# Side-chain swaps in a minibinder against a PhiH1 repressor-like protein

The starting design was an 83-residue minibinder modelled against a PhiH1 repressor-like protein from Halobacteria. All structures and binding effects described here were inferred by computation, and none was observed in an experiment.

Target sequence: MSTAEPIMDADDMRDADWAILEVLREGRANAPLIAEQAGYSAQYVRERLGRLKQDDIVEPLGHGMYAINPEEIPNREDGDA

Starting binder: QNLSETVRIIGKGEFDFLDKKGNPIREIVRFMKTIPKSEKGKAEEIAKNMAESIREEVAKQYGVKEEDIKPSFRVNIIEEVKQ

Co-folded model of the target and the binder:
């Protein structure tokens, strides 16, 4: 995916996306571990990981592991502070 | 019947090393894997093999040698018979 302008911003993020990122802040994790900790199904987590990957917010690292790209995470600013 | 006899492994690896610039890096990896209960005695070995595979990927990401990454590794086994 190129570095095109249309990327997820904070308004595009779902609750599950934030929960996934919170799990990954503690380190790299696979989808089953993320699902267990985030409280979502593994299938849904994989779907959201795919979307986050499209915008480079997460990076797949082989063996089903994911990591965050902190510079790509949208700023969680309520009402544009 | 036998489908309900599984255990879950939660593994955690802590990898300490220096990146190419000499900065200290600590990468934490966590994973879950379901195995048959009959293989519970191999749970630590299975998790260690998985962590070693991840160590190789971490080395590749940072452009360092796998042997220069010092692993510290823990395994928690959760026996859950789920519906």
């Amino acid at each position: 995916m190129s570095t095109a302008e249309p990327i997820m911003d904070a308004d595009d993020m779902r609750d599950a996306d934030w929960a996934i990122l919170e799990v990954l802040r503690e380190g790299r994790a696979n989808a089953p571990l993320i699902a267990e900790q985030a409280g979502y199904s593994a299938q849904y987590v994989r779907e959201r990981l795919g979307r986050l990957k499209q915008d480079d917010i997460v990076e797949p690292l082989g063996h089903g592991m994911y990591a965050i790209n902190p510079e790509e995470i949208p700023n969680r600013e309520d009402g544009d502070a | 019947q036998n489908l309900s006899e599984t255990v879950r492994i939660i593994g955690k690896g802590e990898f300490d090393f220096l990146d190419k610039k000499g900065n200290p890096i600590r990468e934490i990896v966590r994973f879950m894997k379901t195995i048959p209960k009959s293989e519970k005695g191999k749970a630590e070995e299975i998790a260690k093999n998985m962590a070693e595979s991840i160590r190789e990927e971490v080395a590749k990401q940072y452009g360092v040698k796998e042997e220069d990454i010092k692993p510290s590794f823990r395994v928690n086994i959760i026996e859950e018979v789920k519906q």

The binder laid its second strand along a target loop, with backbone hydrogen bonds from I28 and R30 to target R28 and from M32 to target N30. The side chain of binder R30 formed a salt bridge with target E26, hydrogen-bonded to Q37 and the V23 backbone, and rested on L33. Binder M32 lay against the target's helical residues P32, L33 and E36, and binder R8, on the first strand, paired with E36.

Target R28 was also engaged by binder E27, V29 and Q61, through a salt bridge, packing and a hydrogen bond respectively. Binder V29 and I54 met target M65, while S53, on the binder's first helix, met target H63. Each variant below was compared with the parent sequence, meaning the best design up to that point. Swaps always refer to binder positions.

## E27L, R30S and Q61H

In silico, the affinity of the E27L, R30S and Q61H variant fell far below that of the parent sequence. No reliable bound arrangement emerged, so its contacts could not be read. The swaps removed the side chains that had made polar bonds to target R28, E26 and their neighbours, a plausible but collective cause.

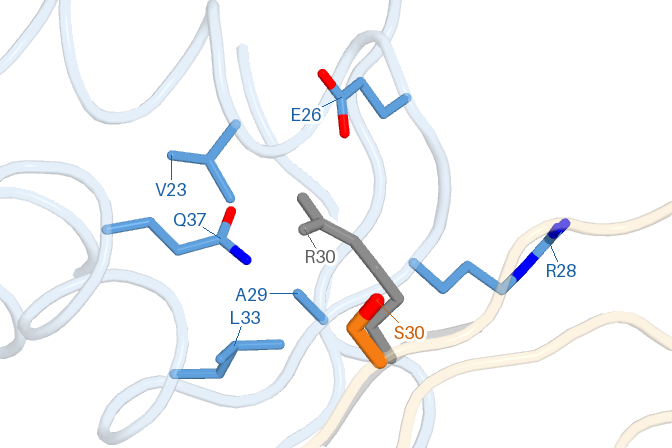
R30S is shown near target V23, E26, R28, L33 and Q37, with the old side chain gray, the new one orange and target residues blue. Dashes in these pictures mark polar contacts in a single prediction; the text follows the consensus of the predictions, so the two can differ.

## R30E, F31L and E57D

For R30E, F31L and E57D together, the prediction was weaker binding. Binder E30 kept the backbone bond to target R28 but lost the links to V23 and E26, and a negative charge near E26 may have been unfavorable. New contacts from binder L31 to target M65 and from D57 to target H63 apparently did not compensate.

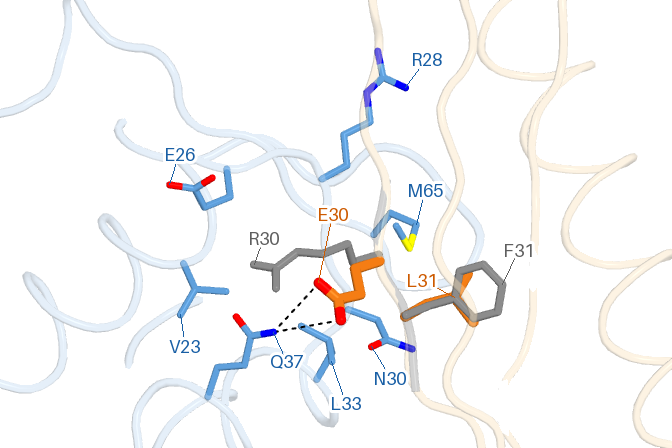
R30E and F31L are shown with target E26, R28, L33 and M65.

## R8I, F31Y and M32H

In the modelled complex, R8I, F31Y and M32H amounted to an affinity-reducing change. Binder H32 preserved the methionine's contacts, and Y31 settled against target N30 and M65, which phenylalanine had only grazed. The evident loss was the salt bridge to target E36, which isoleucine cannot form, although R8I was not tested alone.

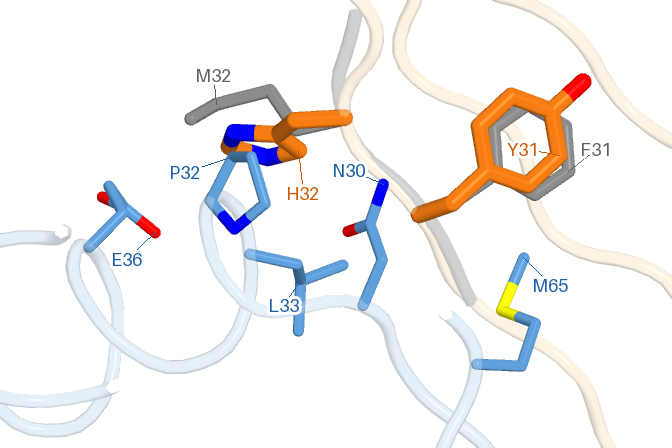
M32H and F31Y are shown with target N30, P32, L33, E36 and M65.

## S53T

With S53T in place, the binder was expected to bind about as well as the parent sequence. Threonine lay against target H63 just as serine had, so its extra methyl group seemed to be accommodated without benefit.

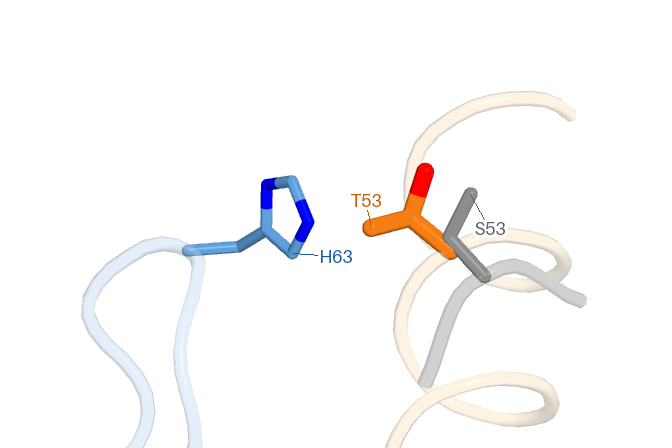
S53T is shown beside target H63.

## I10V, R30F and M32V

Introducing I10V, R30F and M32V lowered the predicted affinity. Binder F30 spread over target E26, G27, A29 and L33, but its ring could not reproduce arginine's polar side-chain bonds. The shorter V32 no longer reached target E36, and V10 lost a faint contact with target L33. Any of these losses could have contributed.

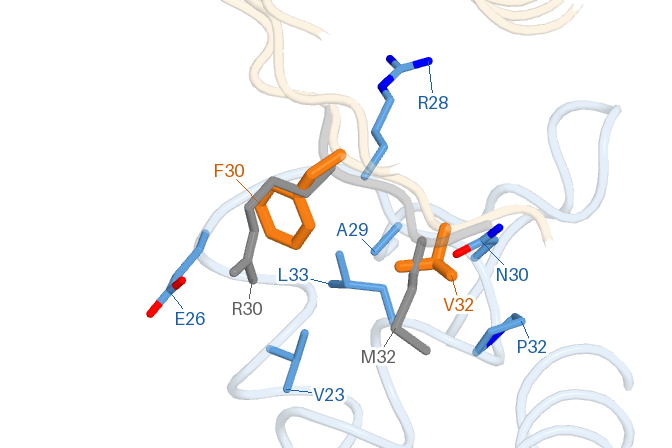
R30F and M32V are shown with target E26, A29, N30, P32 and L33.

## R8Y, R30Q and F31H

The computed affinity of the R8Y, R30Q and F31H variant declined relative to the parent sequence. Binder Y8 made no lasting contact, Q30 retained only the backbone bond to target R28 and packing against L33, and H31 stayed as peripheral as phenylalanine. Giving up the salt bridges to target E26 and E36 was a likely cost.

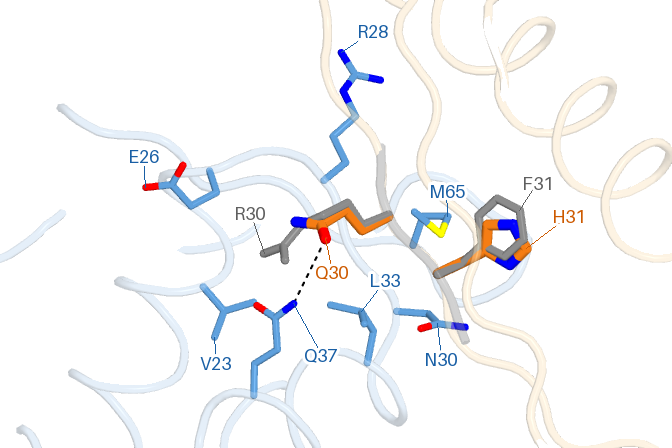
R30Q and F31H are shown with target E26, R28, N30, L33 and M65.

## V58I

For V58I, predicted binding was essentially unchanged. This helix position went from brushing target R28 to having no persistent contact, while binder F31 moved against target M65. Neither shift seemed to matter much, and the swap was not kept.

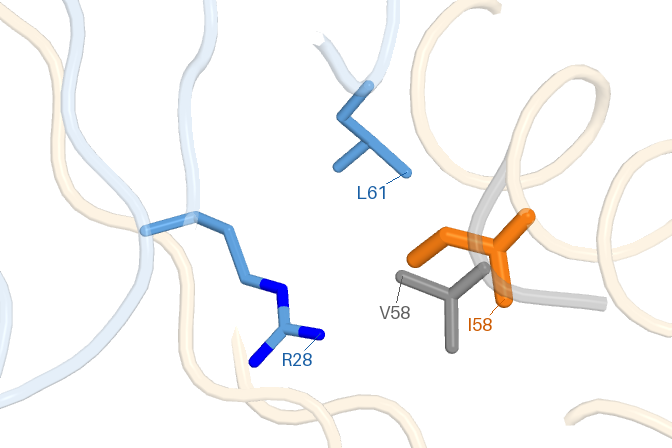
V58I is shown near target R28 and L61.

## V29D, M50S and S53Q

Together, V29D, M50S and S53Q reduced the affinity of the modelled complex. Binder D29 added a salt bridge to target R28, Q53 added a hydrogen bond to target H63, and position 50 remained clear of the target. These gains did not explain the decline. One possibility is that stripping water from an aspartate beside target M65 cost more than its salt bridge returned.

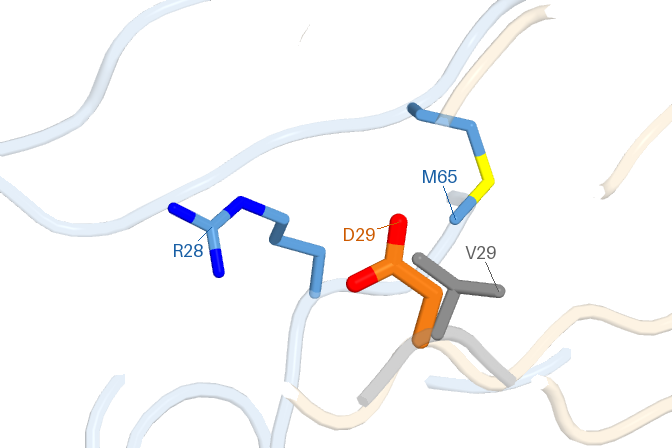
V29D is shown with target R28 and M65.

## V29A

With V29A in place, the binder was predicted to bind better, and this variant became the parent sequence. Alanine still touched target R28 but no longer reached M65. The improvement belonged to this swap alone, though a lost contact hardly explains it. A smaller side chain may have let the strand seat more comfortably against the target loop.

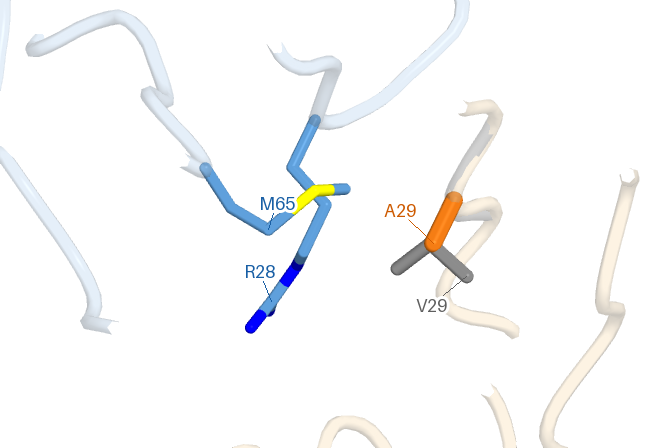
V29A is shown with target R28 and M65.

## R30W

Introducing R30W into the new parent sequence lowered its predicted affinity. Tryptophan kept the backbone bond to target R28 and the contact with L33, but lost the hydrogen bond to V23 and all engagement with E26. This single swap suggested that the bulky ring offered nothing to replace those interactions.

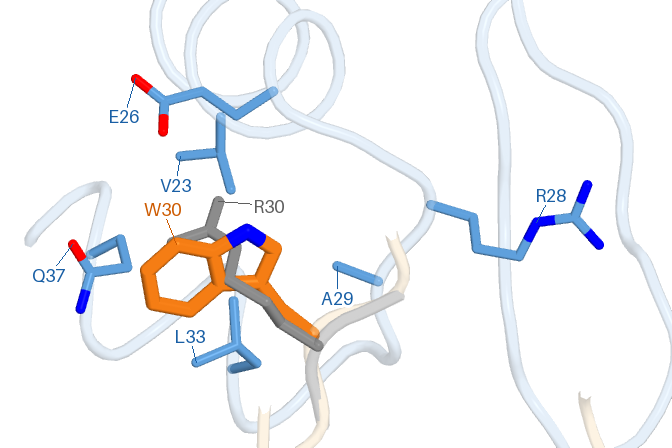
R30W is shown with target V23, E26, R28 and L33.

## R30Q, M50H and E57M

In silico, the R30Q, M50H and E57M variant bound more weakly than the parent sequence. Glutamine again failed to engage target E26 or V23. Binder M57 gained nonpolar contact with target L61 and M65, and H50 only skimmed target H63 and M65. The added packing apparently did not offset what was lost.

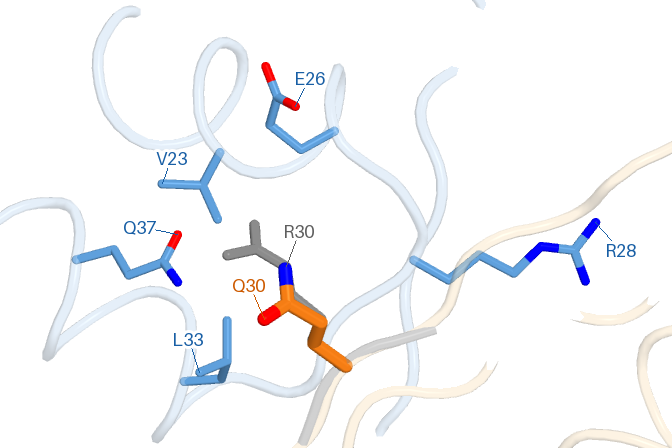
R30Q is shown with target V23, E26, R28 and L33.

## I10L

The prediction for I10L was no appreciable change in binding. Leucine, like isoleucine, made only glancing contact with target L33. Binder E57 came to rest against target L61 without evident gain, and the parent sequence stood.

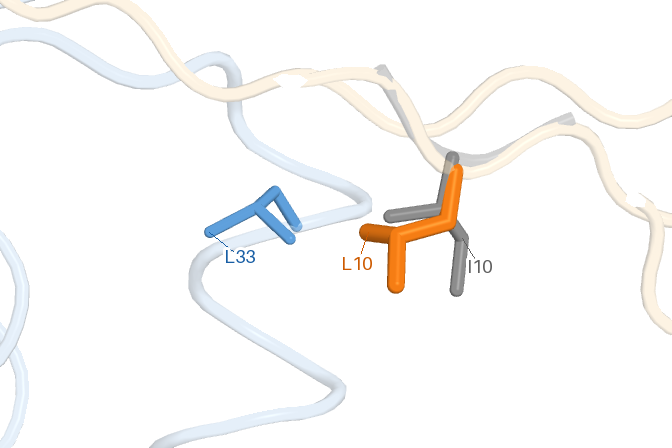
I10L is shown beside target L33.

## M50N

In the modelled complex, M50N was an affinity-neutral change. Methionine had just brushed target H63, and asparagine made no regular contact, suggesting that this position contributed little to the interface.

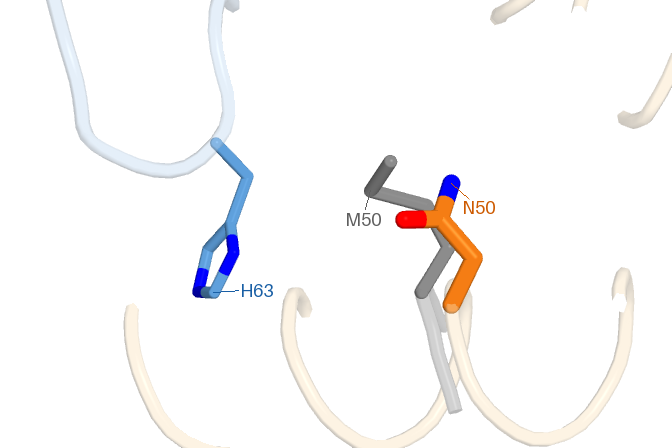
M50N is shown near target H63.

## I28M, R30E and V58H

With I28M, R30E and V58H in place, the binder was expected to bind far worse. It could not be placed on the target with confidence, so the cause remained uncertain. Glutamate at position 30 might again have been repelled by target E26, and replacing the strand-favoring I28 might have loosened the backbone pairing with target R28.

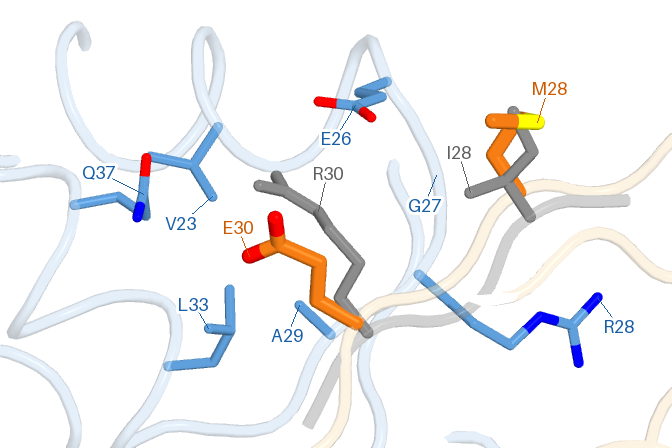
R30E and I28M are laid onto the earlier design's pose, with target V23, E26, G27, R28 and L33.

## R30L, I54L and E57Q

Introducing R30L, I54L and E57Q raised the predicted affinity, and all were carried forward. Binder L30 gave up arginine's salt bridge and its bond to target V23, but stayed against E26 and L33 and added a backbone hydrogen bond to target N30. Binder L54 kept the contact with target M65.

Whereas binder E57 had hardly reached the target, Q57 hydrogen-bonded to target R28 and to the backbone of L61 and G62, and lay against L61. A glutamine amide can donate as well as accept hydrogen bonds, which suits such mixed partners. No swap could be credited alone, but the arginine at position 30 was evidently replaceable in this combination.

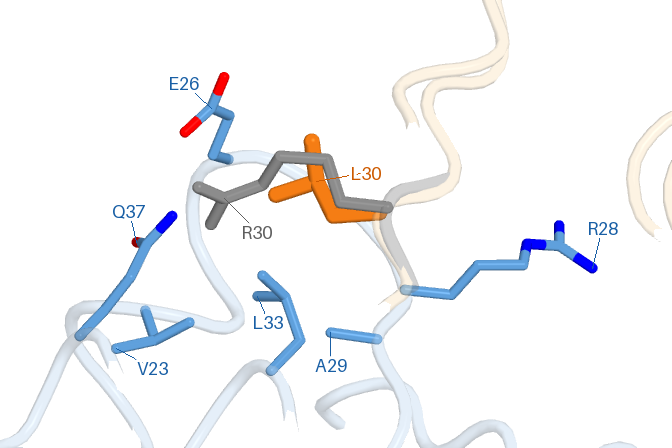
R30L is shown with target V23, E26, R28, A29 and L33.

## F31Y, Q57L and Q61E

The computed affinity of the F31Y, Q57L and Q61E variant dropped far below that of the parent sequence. Binder L57 touched target L61 and H63 but could make none of glutamine's hydrogen bonds. Binder E61 turned a hydrogen bond with target R28 into a salt bridge, and Y31 met target N30 and M65. Target R28 also lost contact with binder A29 and leaned on E27. Disruption of the network around R28 and binder position 57 was a plausible cause.

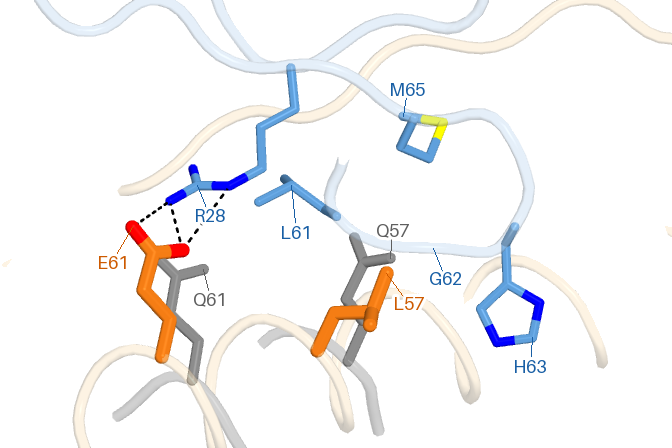
Q57L and Q61E are shown with target R28, L61, G62, H63 and M65.

## K12R, I25R and S53A

For K12R, I25R and S53A, the prediction was stronger binding, and the swaps were kept. Binder R12 maintained the salt bridge that K12 made with target E26 in the parent sequence, A53 still met target H63, and position 25 stayed away from the target. The contacts therefore left the gain unexplained. Alanine's preference for helices or arginine's broader charged group may have helped.

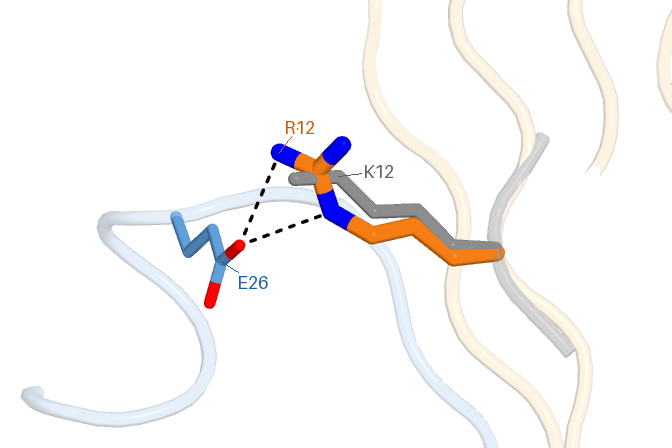
K12R is shown beside target E26.

## The final design and the target's preferences

This last variant was the best overall and was predicted to bind far better than the starting design, with a confidently modelled interface. It carried K12R, I25R, V29A, R30L, S53A, I54L and E57Q.

Final binder: QNLSETVRIIGRGEFDFLDKKGNPRREIALFMKTIPKSEKGKAEEIAKNMAEALREQVAKQYGVKEEDIKPSFRVNIIEEVKQ

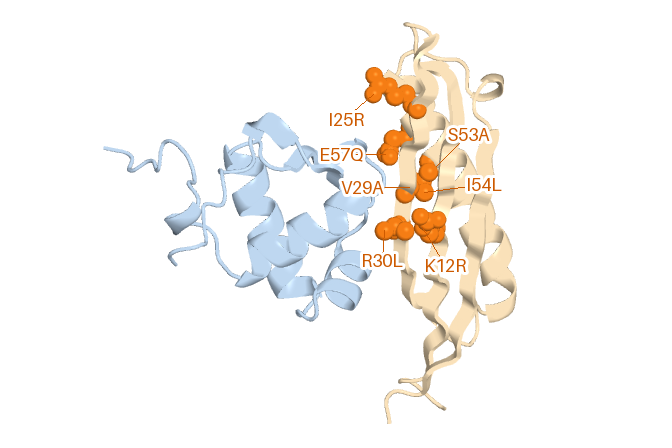
The whole final complex is shown with the target pale blue, the binder pale orange and side chains that differ from the start as orange spheres.

The predictions favored a binder strand whose backbone, at positions 28, 30 and 32, paired with target R28 and N30. Along it they favored a small alanine at 29, the only gain traced to a single swap, and nonpolar L30 and M32 against the target helix bearing L33. Positive side chains at binder positions 8 and 12 complemented target E36 and E26.

Around target R28, the favored arrangement was binder E27 with neutral amides at 57 and 61, Q57 also reaching the backbone of target L61 and G62. A small residue at binder position 53 suited target H63, and an aliphatic one at 54 suited target M65. Binder positions 10, 50 and 58 tolerated the single swaps tried.

The predictions disfavored tryptophan at binder position 30. Less certainly, because these came in combinations, they also disfavored serine, glutamate, glutamine or phenylalanine there, loss of R8, nonpolar residues at 57, and extra acidic side chains beside target R28, even when those formed salt bridges.